Designing a nanobody against a Kribbella resolvase-like protein

The target is a resolvase-like protein from Kribbella, or possibly one domain of it.

Target sequence: MFDHPLAYAYLCAYLLPCASEVNRTKERLNAFAAASGLELAATFVEDDARRPLAFERFFRAVVRDQVEVVLLPSLLHVMVLGSPGRIREYFEAATEARIVIIDQDVTNLVGEAIS

The binder is a nanobody of 126 residues, numbered sequentially rather than by an antibody scheme.

Starting sequence: QVQLQESGGGLVMTGGSLRLSCAVSGRTSIVATMAWFRQAPGKEREFVSGMNHLSDSTYSADSVKDRFTISRDKTKNTVYLQMNSLKPEDTAVYYCAAAVPPPFSDIPSPSEYNYWGQGTQVTVSS

Backbone model:
């Protein structure tokens, strides 16, 4: 049926400085999926921090389609929903999907200031 | 596979106070939000107060926000509803509920909640 495991991705456009950076982020997500042997079938883009409807649709789609892997640029993209670690634990437990971070250097705001 | 159990209901005089408890067991890690609903005889189940433990935010219906306070004991997986200045119109069966995923609306409907307790009766007499 599938040659590659199915994956979905999520990102927050408002965390990125411009539309071209959003597009580059989508390209990085696609490239990571291809390099990892994943079929990235959907990318959910959040553009309203006060009403994260795209996250709700993403969550429901992951559960509905039994997606095993989800891709994020970094955990910063779920920070509006609460603490990134608490959200990761919740998401993985509730959906049974594994979160994979494609940019490990920005999973922590302190990490941007590499000493 | 979450179980919710309410306690603390009873009979109280107008102006009195009660504290309701909701114990959460089972797969507690998937529970991000908890809420209290109530249903008076002949009425639809209505939202009372809720919290989201991912963000530590709380919401209350306008009719109770000055009198009822929701809180959580993180170590006991228990959510409380402190009800003060009770009125006869607060008489209802009170239900504890949990939602997966967390509801997004400011005043969530009962349909947004997946898990429910059996309810506890609160009766406020004149």
């Amino acid at each position: 049926m599938f040659d590659h495991p199915l994956a979905y991705a999520y990102l927050c456009a408002y965390l990125l400085p411009c539309a071209s950076e959003v597009n580059r982020t989508k390209e990085r997500l696609n490239a990571f999926a291809a390099a990892s042997g994943l079929e990235l079938a959907a990318t959910f883009v959040e553009d309203d921090a006060r009403r994260p409807l795209a996250f709700e649709r993403f969550f429901r789609a992951v559960v509905r389609d039994q997606v095993e892997v989800v891709l994020l640029p970094s955990l910063l993209h779920v920070m509006v929903l609460g603490s990134p670690g608490r959200i990761r634990e919740y998401f993985e437990a509730a959906t049974e999907a594994r979160i994979v971070i494609i940019d490990q250097d920005v999973t922590n705001l302190v990490g941007e200031a590499i000493s | 596979q979450v179980q919710l159990q309410e306690s603390g209901g009873g009979l109280v005089m107008t102006g009195g106070s009660l504290r309701l408890s909701c114990a959460v067991s089972g797969r507690t890690s998937i529970v991000a939000t908890m809420a209290w609903f109530r249903q008076a005889p002949g009425k639809e189940r209505e939202f009372v107060s809720g919290m989201n433990h991912l963000s530590d935010s709380t919401y209350s219906a306008d009719s109770v926000k000055d009198r009822f306070t929701i809180s959580r004991d993180k170590t006991k997986n228990t959510v409380y509803l402190q009800m003060n200045s009770l009125k006869p119109e607060d008489t209802a069966v009170y239900y504890c509920a949990a939602a997966v995923p967390p509801p997004f609306s400011d005043i969530p409907s009962p349909s947004e909640y997946n898990y429910w307790g059996q309810g506890t009766q609160v009766t406020v007499s004149s």

The target site comprises helical residues L53, F55, E56, F59, R60, L81, I87, Y90, A93 and A94, with loop residues R50, R51 and P52. All structures and effects on binding here are computed, not measured. Each candidate is compared with the parent sequence, the best design so far. Mutations always refer to the binder.

1. The candidate carries P101T in CDR3. The starting design has no reliable pose, so the contacts of P101 are unknown. This variant is predicted to be a stronger binder and becomes the parent sequence. T101 grazes target F59, R60 and Y90. Replacing proline frees the backbone, which may help the loop settle against the helix.

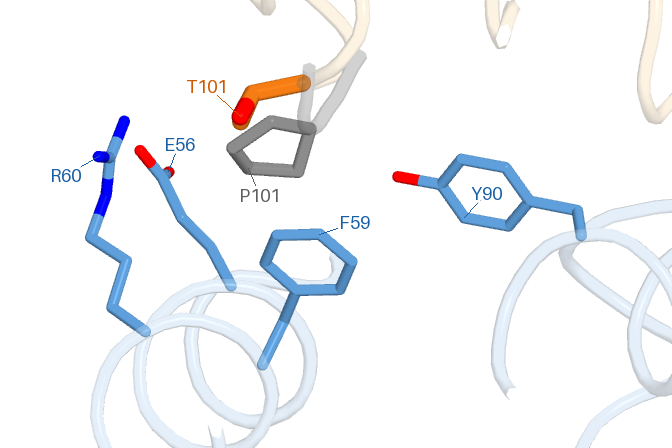
P101T near target E56, F59, R60 and Y90, with the old side chain gray, the new one orange and target residues blue. Only one of the repeated predictions is pictured each time, with dashes for its possible hydrogen bonds; only those that persist from model to model count as bonds in the text.

2. L54P changes a CDR2 leucine that packs against target R86, I87 and Y90 and shares a backbone hydrogen bond with target S83. The model indicates a greatly weakened interface, and the mutation is dropped. No dependable pose remains. Proline lacks both leucine's reach and an amide hydrogen, so packing and hydrogen bonding may each suffer.

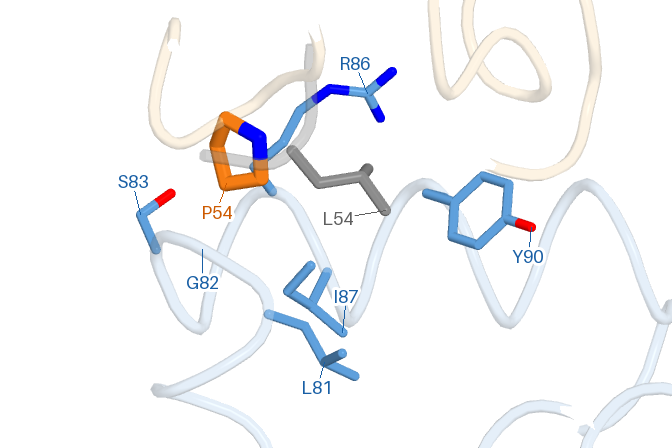
L54P laid onto the parent's pose, near target S83, R86, I87 and Y90.

3. In S29N/F104W, the CDR1 serine brushes target R86, E89, Y90 and A93, while the CDR3 phenylalanine rests on target P52 and E56. The binder is now expected to bind more readily, and both mutations are kept. N29 packs against target E89 and A93, W104 additionally reaches target L81, and binder P102 gains target F59. The larger ring plausibly covers more nonpolar surface, although either mutation could explain the gain.

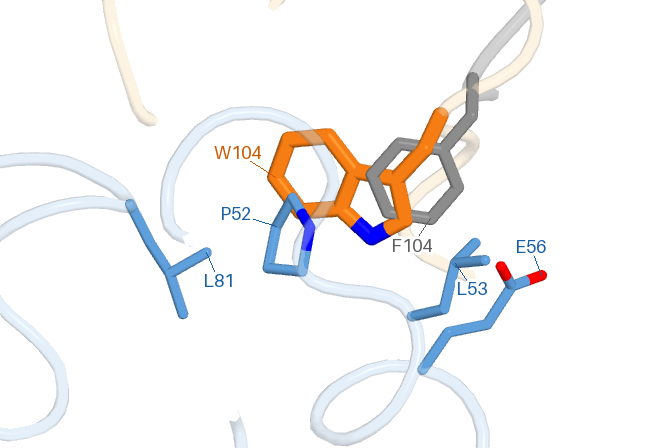
F104W with target P52, L53, E56 and L81.

4. V100W alters a CDR3 residue whose backbone hydrogen-bonds to target Y90. In silico this is a severe downgrade, and valine stays. The model cannot place the binder with confidence. Since the original contact uses the main chain, a bulky indole may disturb the loop geometry that presents it.

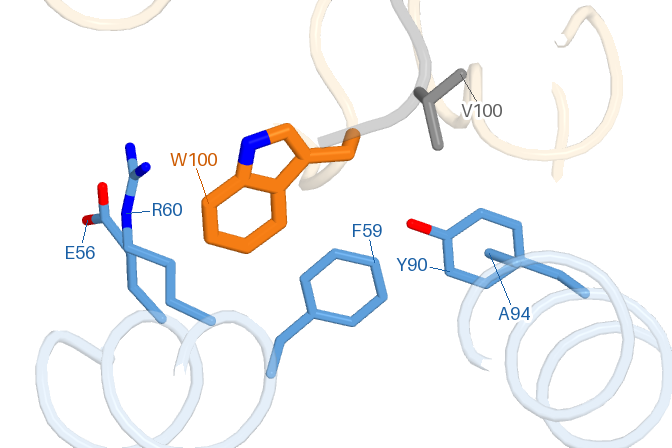
V100W with target E56, F59, R60, Y90 and A94.

5. I30L substitutes an isomer for the CDR1 isoleucine lying against target A93 and A94. The candidate is a weaker predicted binder than the parent sequence and is set aside. L30 covers the same alanines, but binder P102 loses its packing on target F59. Moving the side-chain branch may shift how the nanobody sits; the local contacts alone do not explain the loss.

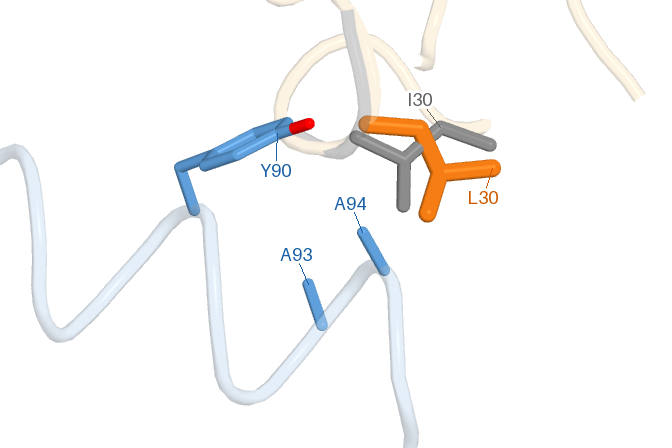
I30L with target Y90, A93 and A94.

6. N29S/I30L/P102L spans CDR1 and CDR3. In the parent sequence, N29 contacts target E89 and A93, I30 contacts target A93 and A94, and P102 contacts target F55 and F59. The modelled interface weakens sharply, so none of the mutations is retained. There is no credible pose to inspect. I30L is unfavorable alone, and the further loss may reflect the shorter residue at 29, the missing proline ring at 102, or both.

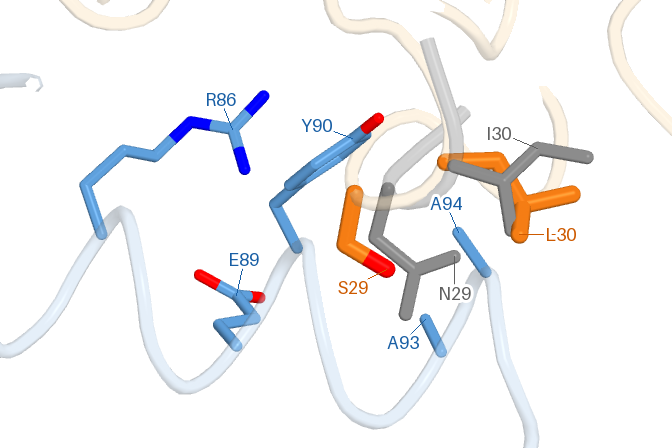
N29S and I30L with target R86, E89, Y90, A93 and A94.

7. P103L replaces a CDR3 proline with no consistent target contact. The nanobody is predicted to bind more readily, making this the parent sequence. L103 only skims target E56 and R60, but new hydrogen bonds link the backbones of binder S55 and target L81, and the W104 backbone to target E56. Binder N29 loosens from target A93. The benefit probably comes partly from letting neighboring residues reposition.

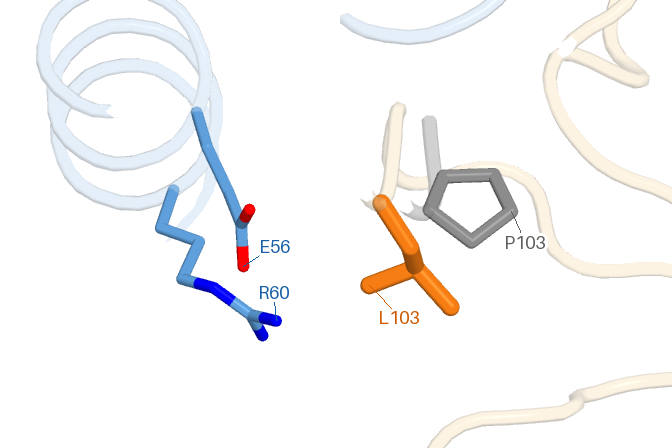
P103L with target E56 and R60.

8. V31M/P102M/L103W enlarges three residues. V31 in CDR1 lightly touches target Y90, P102 packs against target F55 and F59, and L103 brushes target E56 and R60. The calculation shows a downgrade, and the parent sequence stands. M31 still only grazes target Y90, M102 trades target F59 for Y90, and W103 just reaches target R60. Binder S55 loses its hydrogen bond, while T101 and W104 lose packing on target R60 and F55, respectively. The combined bulk may unseat the loops.

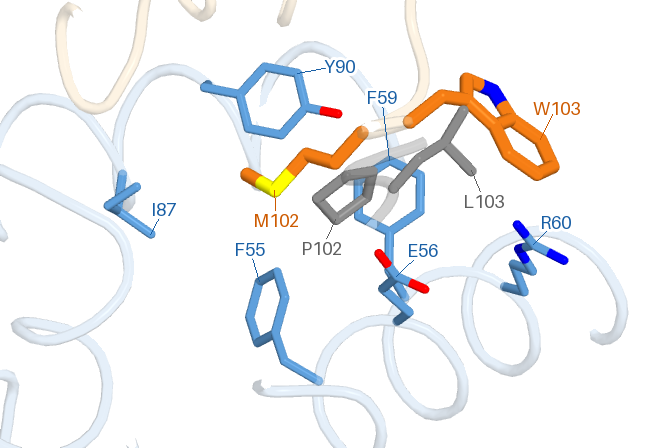
P102M and L103W with target F55, E56, F59, R60, I87 and Y90.

9. In S57I/D106G/E112L, CDR2 residue S57 has no steady contact, while in CDR3, D106 forms a salt bridge with target R51 and E112 barely reaches target R60. The result is a stronger predicted binder, and all three mutations carry forward. I57 also makes no lasting contact. The G106 backbone hydrogen-bonds to target E56, and L112 packs against target R60. Binder L103 now packs on target E56, while S105 hydrogen-bonds to it and rests on target L53. The salt bridge goes, as do the backbone bonds from binder S55 to target L81 and W104 to target R51. Glycine may let the loop turn around the glutamate, and leucine suits arginine's aliphatic stem, but their contributions cannot be separated.

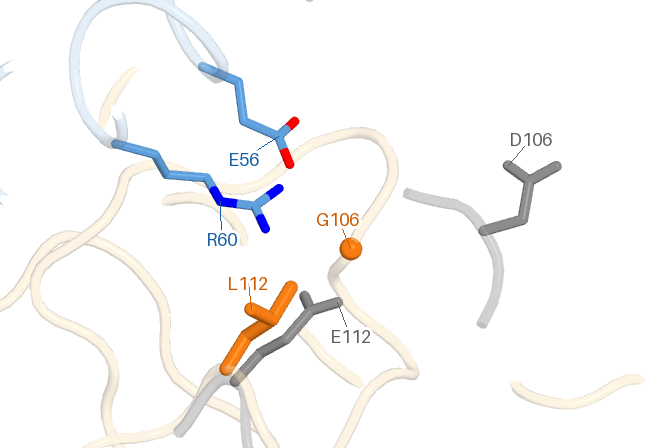
D106G and E112L with target E56 and R60, the old binder laid onto the new pose.

10. T101S/S105T removes a methyl group at one position and adds one at another. T101 packs against target F59 and R60; S105 rests on target L53 and hydrogen-bonds to target E56 through backbone and side chain. The model predicts a much weaker interface, and the pair is discarded. S101 loses target R60. T105 gains target R51 but loses the side-chain hydrogen bond. Binder V100 gains target F59, yet L103 and G106 lose their hold on target E56, and W104 its packing on target R51. The loop appears sensitive to small changes in shape.

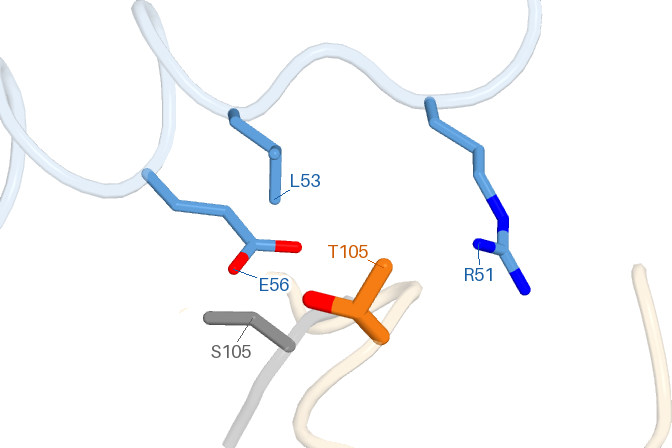
S105T with target R51, L53 and E56.

11. L103I moves the branch point of the leucine packed against target E56. The binder is expected to bind far less readily, so leucine remains. I103 only grazes that glutamate, binder G106 loses its hydrogen bond to it, and S105 leaves target L53. Branching next to the backbone probably distorts this turn, suggesting that shape matters here beyond hydrophobicity.

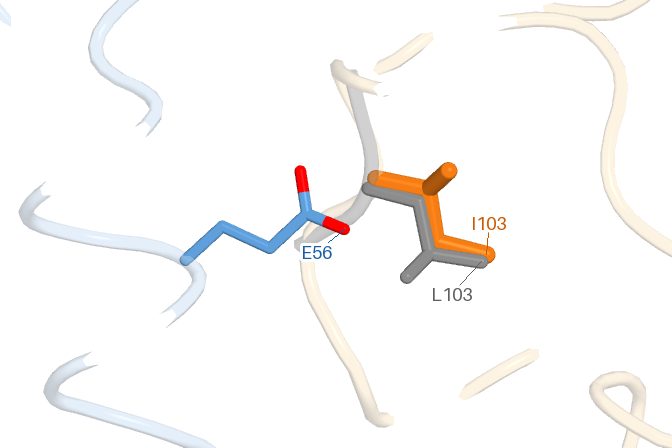
L103I with target E56.

12. I30F/L54F/T101D touches all three CDRs. I30 lies on target A93 and A94, L54 on target I87, and T101 on target F59 and R60. Computationally this is a major downgrade, and it is not pursued. F30 keeps the alanines, F54 adds target Y90, and D101 keeps target F59 while forming a salt bridge with R60. However, binder L103, W104 and S105 lose packing on target E56, R51 and L53, respectively. The new contacts seem to come at the expense of CDR3's fit, with no single mutation clearly responsible.

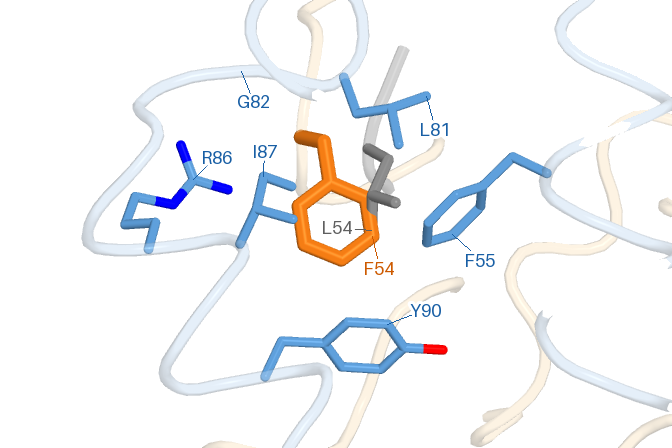
L54F with target F55, L81, G82, R86, I87 and Y90.

13. R27W/N29R alters CDR1, where R27 hydrogen-bonds to the backbone of target A93 and N29 lightly touches target Y90 and A93. This variant is predicted to bind far more weakly and is rejected. No trustworthy pose emerges. Tryptophan may be unable to reproduce arginine's long, flexible reach, or R29 may crowd the helix.

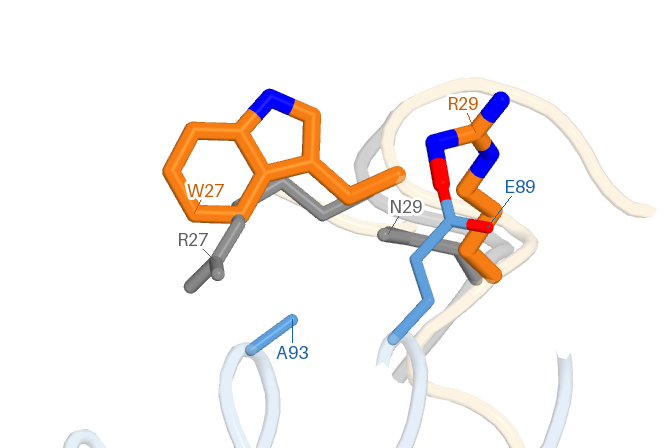
N29R and R27W with target E89 and A93.

14. V100D introduces a charge where the binder backbone hydrogen-bonds to target Y90. In the model the interface is greatly weakened, and valine is retained. The pose becomes uncertain. Together with V100W, this suggests that a compact, nonpolar side chain supports the loop at this position.

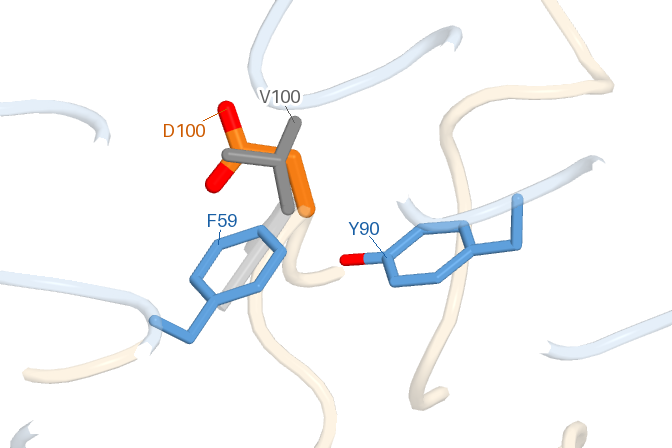
V100D with target F59 and Y90.

15. R27S/P102W changes the arginine bonded to the target A93 backbone and the proline packed against target F55 and F59. Predicted binding falls steeply, and neither mutation is kept. S27 makes no stable contact. W102 spreads over target P52, F55, E56, L81 and Y90, with a backbone hydrogen bond to Y90, but leaves F59. Binder W104 loses target L81, and S105 loses target L53. The new indole may compete with its neighbors, although losing R27 could matter as much.

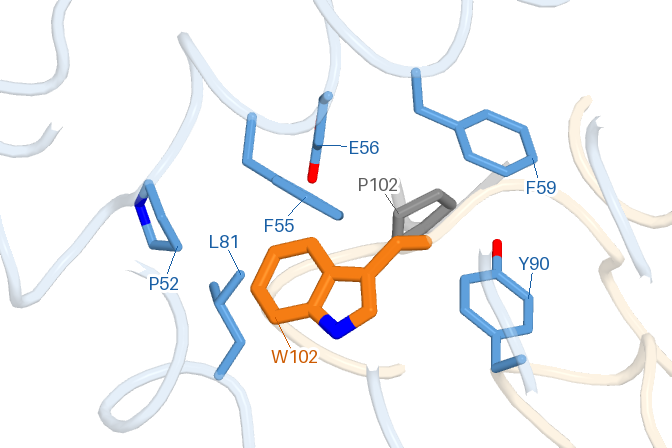
P102W with target P52, F55, E56, F59, L81 and Y90.

16. T101V/L112I changes two residues that pack against target R60, with T101 also touching target F59. In silico the candidate is a large step down, leaving the parent sequence unchanged. V101 keeps only target F59, and I112 scarcely reaches target R60. Binder S105 loses its hydrogen bonds to target E56, and W104 its packing on target R51. A looser fit around R60 may propagate along the loop.

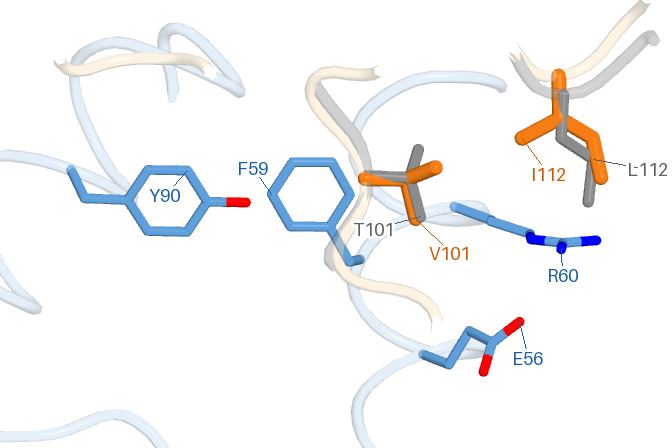
T101V and L112I with target E56, F59, R60 and Y90.

17. W104I replaces the tryptophan that covers target R51, P52, E56 and L81 and hydrogen-bonds to E56 through its backbone. The variant is a far weaker predicted binder and is abandoned. It has no well-defined pose. Isoleucine is hydrophobic but probably cannot span a patch that both phenylalanine and tryptophan occupy with flat rings.

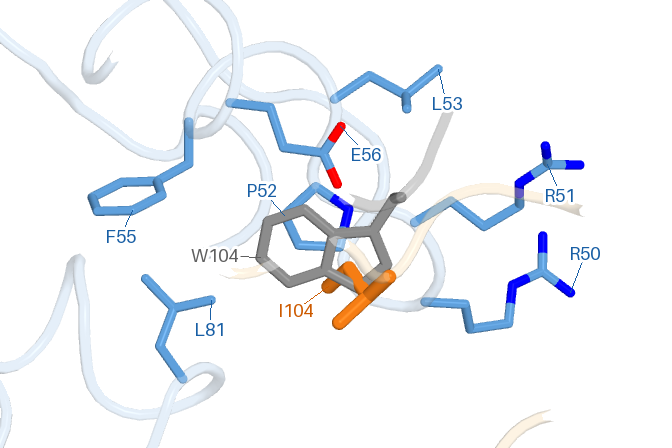
W104I with target R50, R51, P52, L53, F55, E56 and L81.

18. L54D places a carboxylate where leucine packs against target I87. The model shows a severely weakened interface, so leucine stays. Again the binder cannot be placed reliably. Burying a charge against isoleucine is likely costly, and, like proline, aspartate gives up leucine's nonpolar reach.

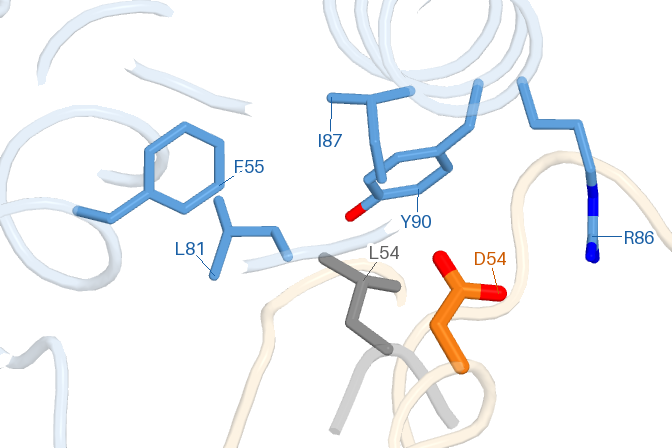
L54D laid onto the parent's pose, near target F55, L81, R86, I87 and Y90.

The best design overall is candidate 9, which carries S29N/S57I/P101T/P103L/F104W/D106G/E112L. It has a confidently modelled interface and is predicted to bind far better than the starting design.

Final sequence: QVQLQESGGGLVMTGGSLRLSCAVSGRTNIVATMAWFRQAPGKEREFVSGMNHLSDITYSADSVKDRFTISRDKTKNTVYLQMNSLKPEDTAVYYCAAAVTPLWSGIPSPSLYNYWGQGTQVTVSS

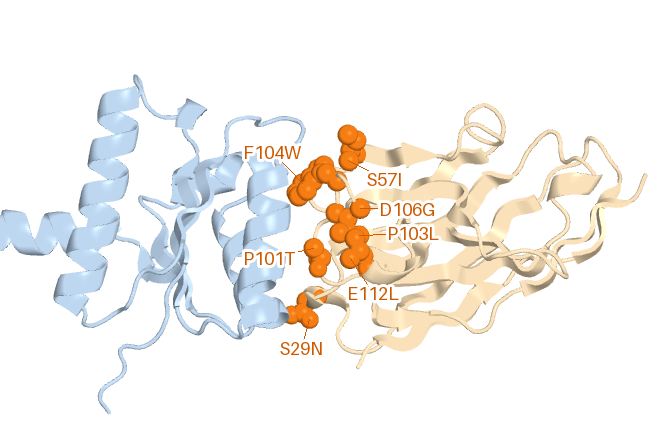
The final complex, with the target pale blue, the binder pale orange and side chains that differ from the start as orange spheres.

The predictions favor a CDR3 fitted closely around target E56. Binder W104 supplies a broad aromatic surface across target R51, P52 and L81, and L103 packs against the glutamate. Hydrogen bonds to it come from the backbones of W104, S105 and G106 and the small hydroxyl side chain of S105. Nearby, the favored designs use compact P102 against target F55 and F59, T101 against target F59 and R60, and L112 along R60, though these preferences rest largely on combined mutations.

On the rest of the site, the model favors modest nonpolar side chains: binder L54 on target I87, I30 on target A93 and A94, and A32 on target Y90. Binder V100 presents a backbone hydrogen bond to target Y90, and R27 reaches the backbone of target A93.

The predictions argue against proline or aspartate at binder position 54, bulk or negative charge at 100, loss of the aromatic ring at 104, and swapping leucine and isoleucine at 30 or 103. Extra packing or a salt bridge is not favored when it comes with a poorer fit of CDR3 around target E56.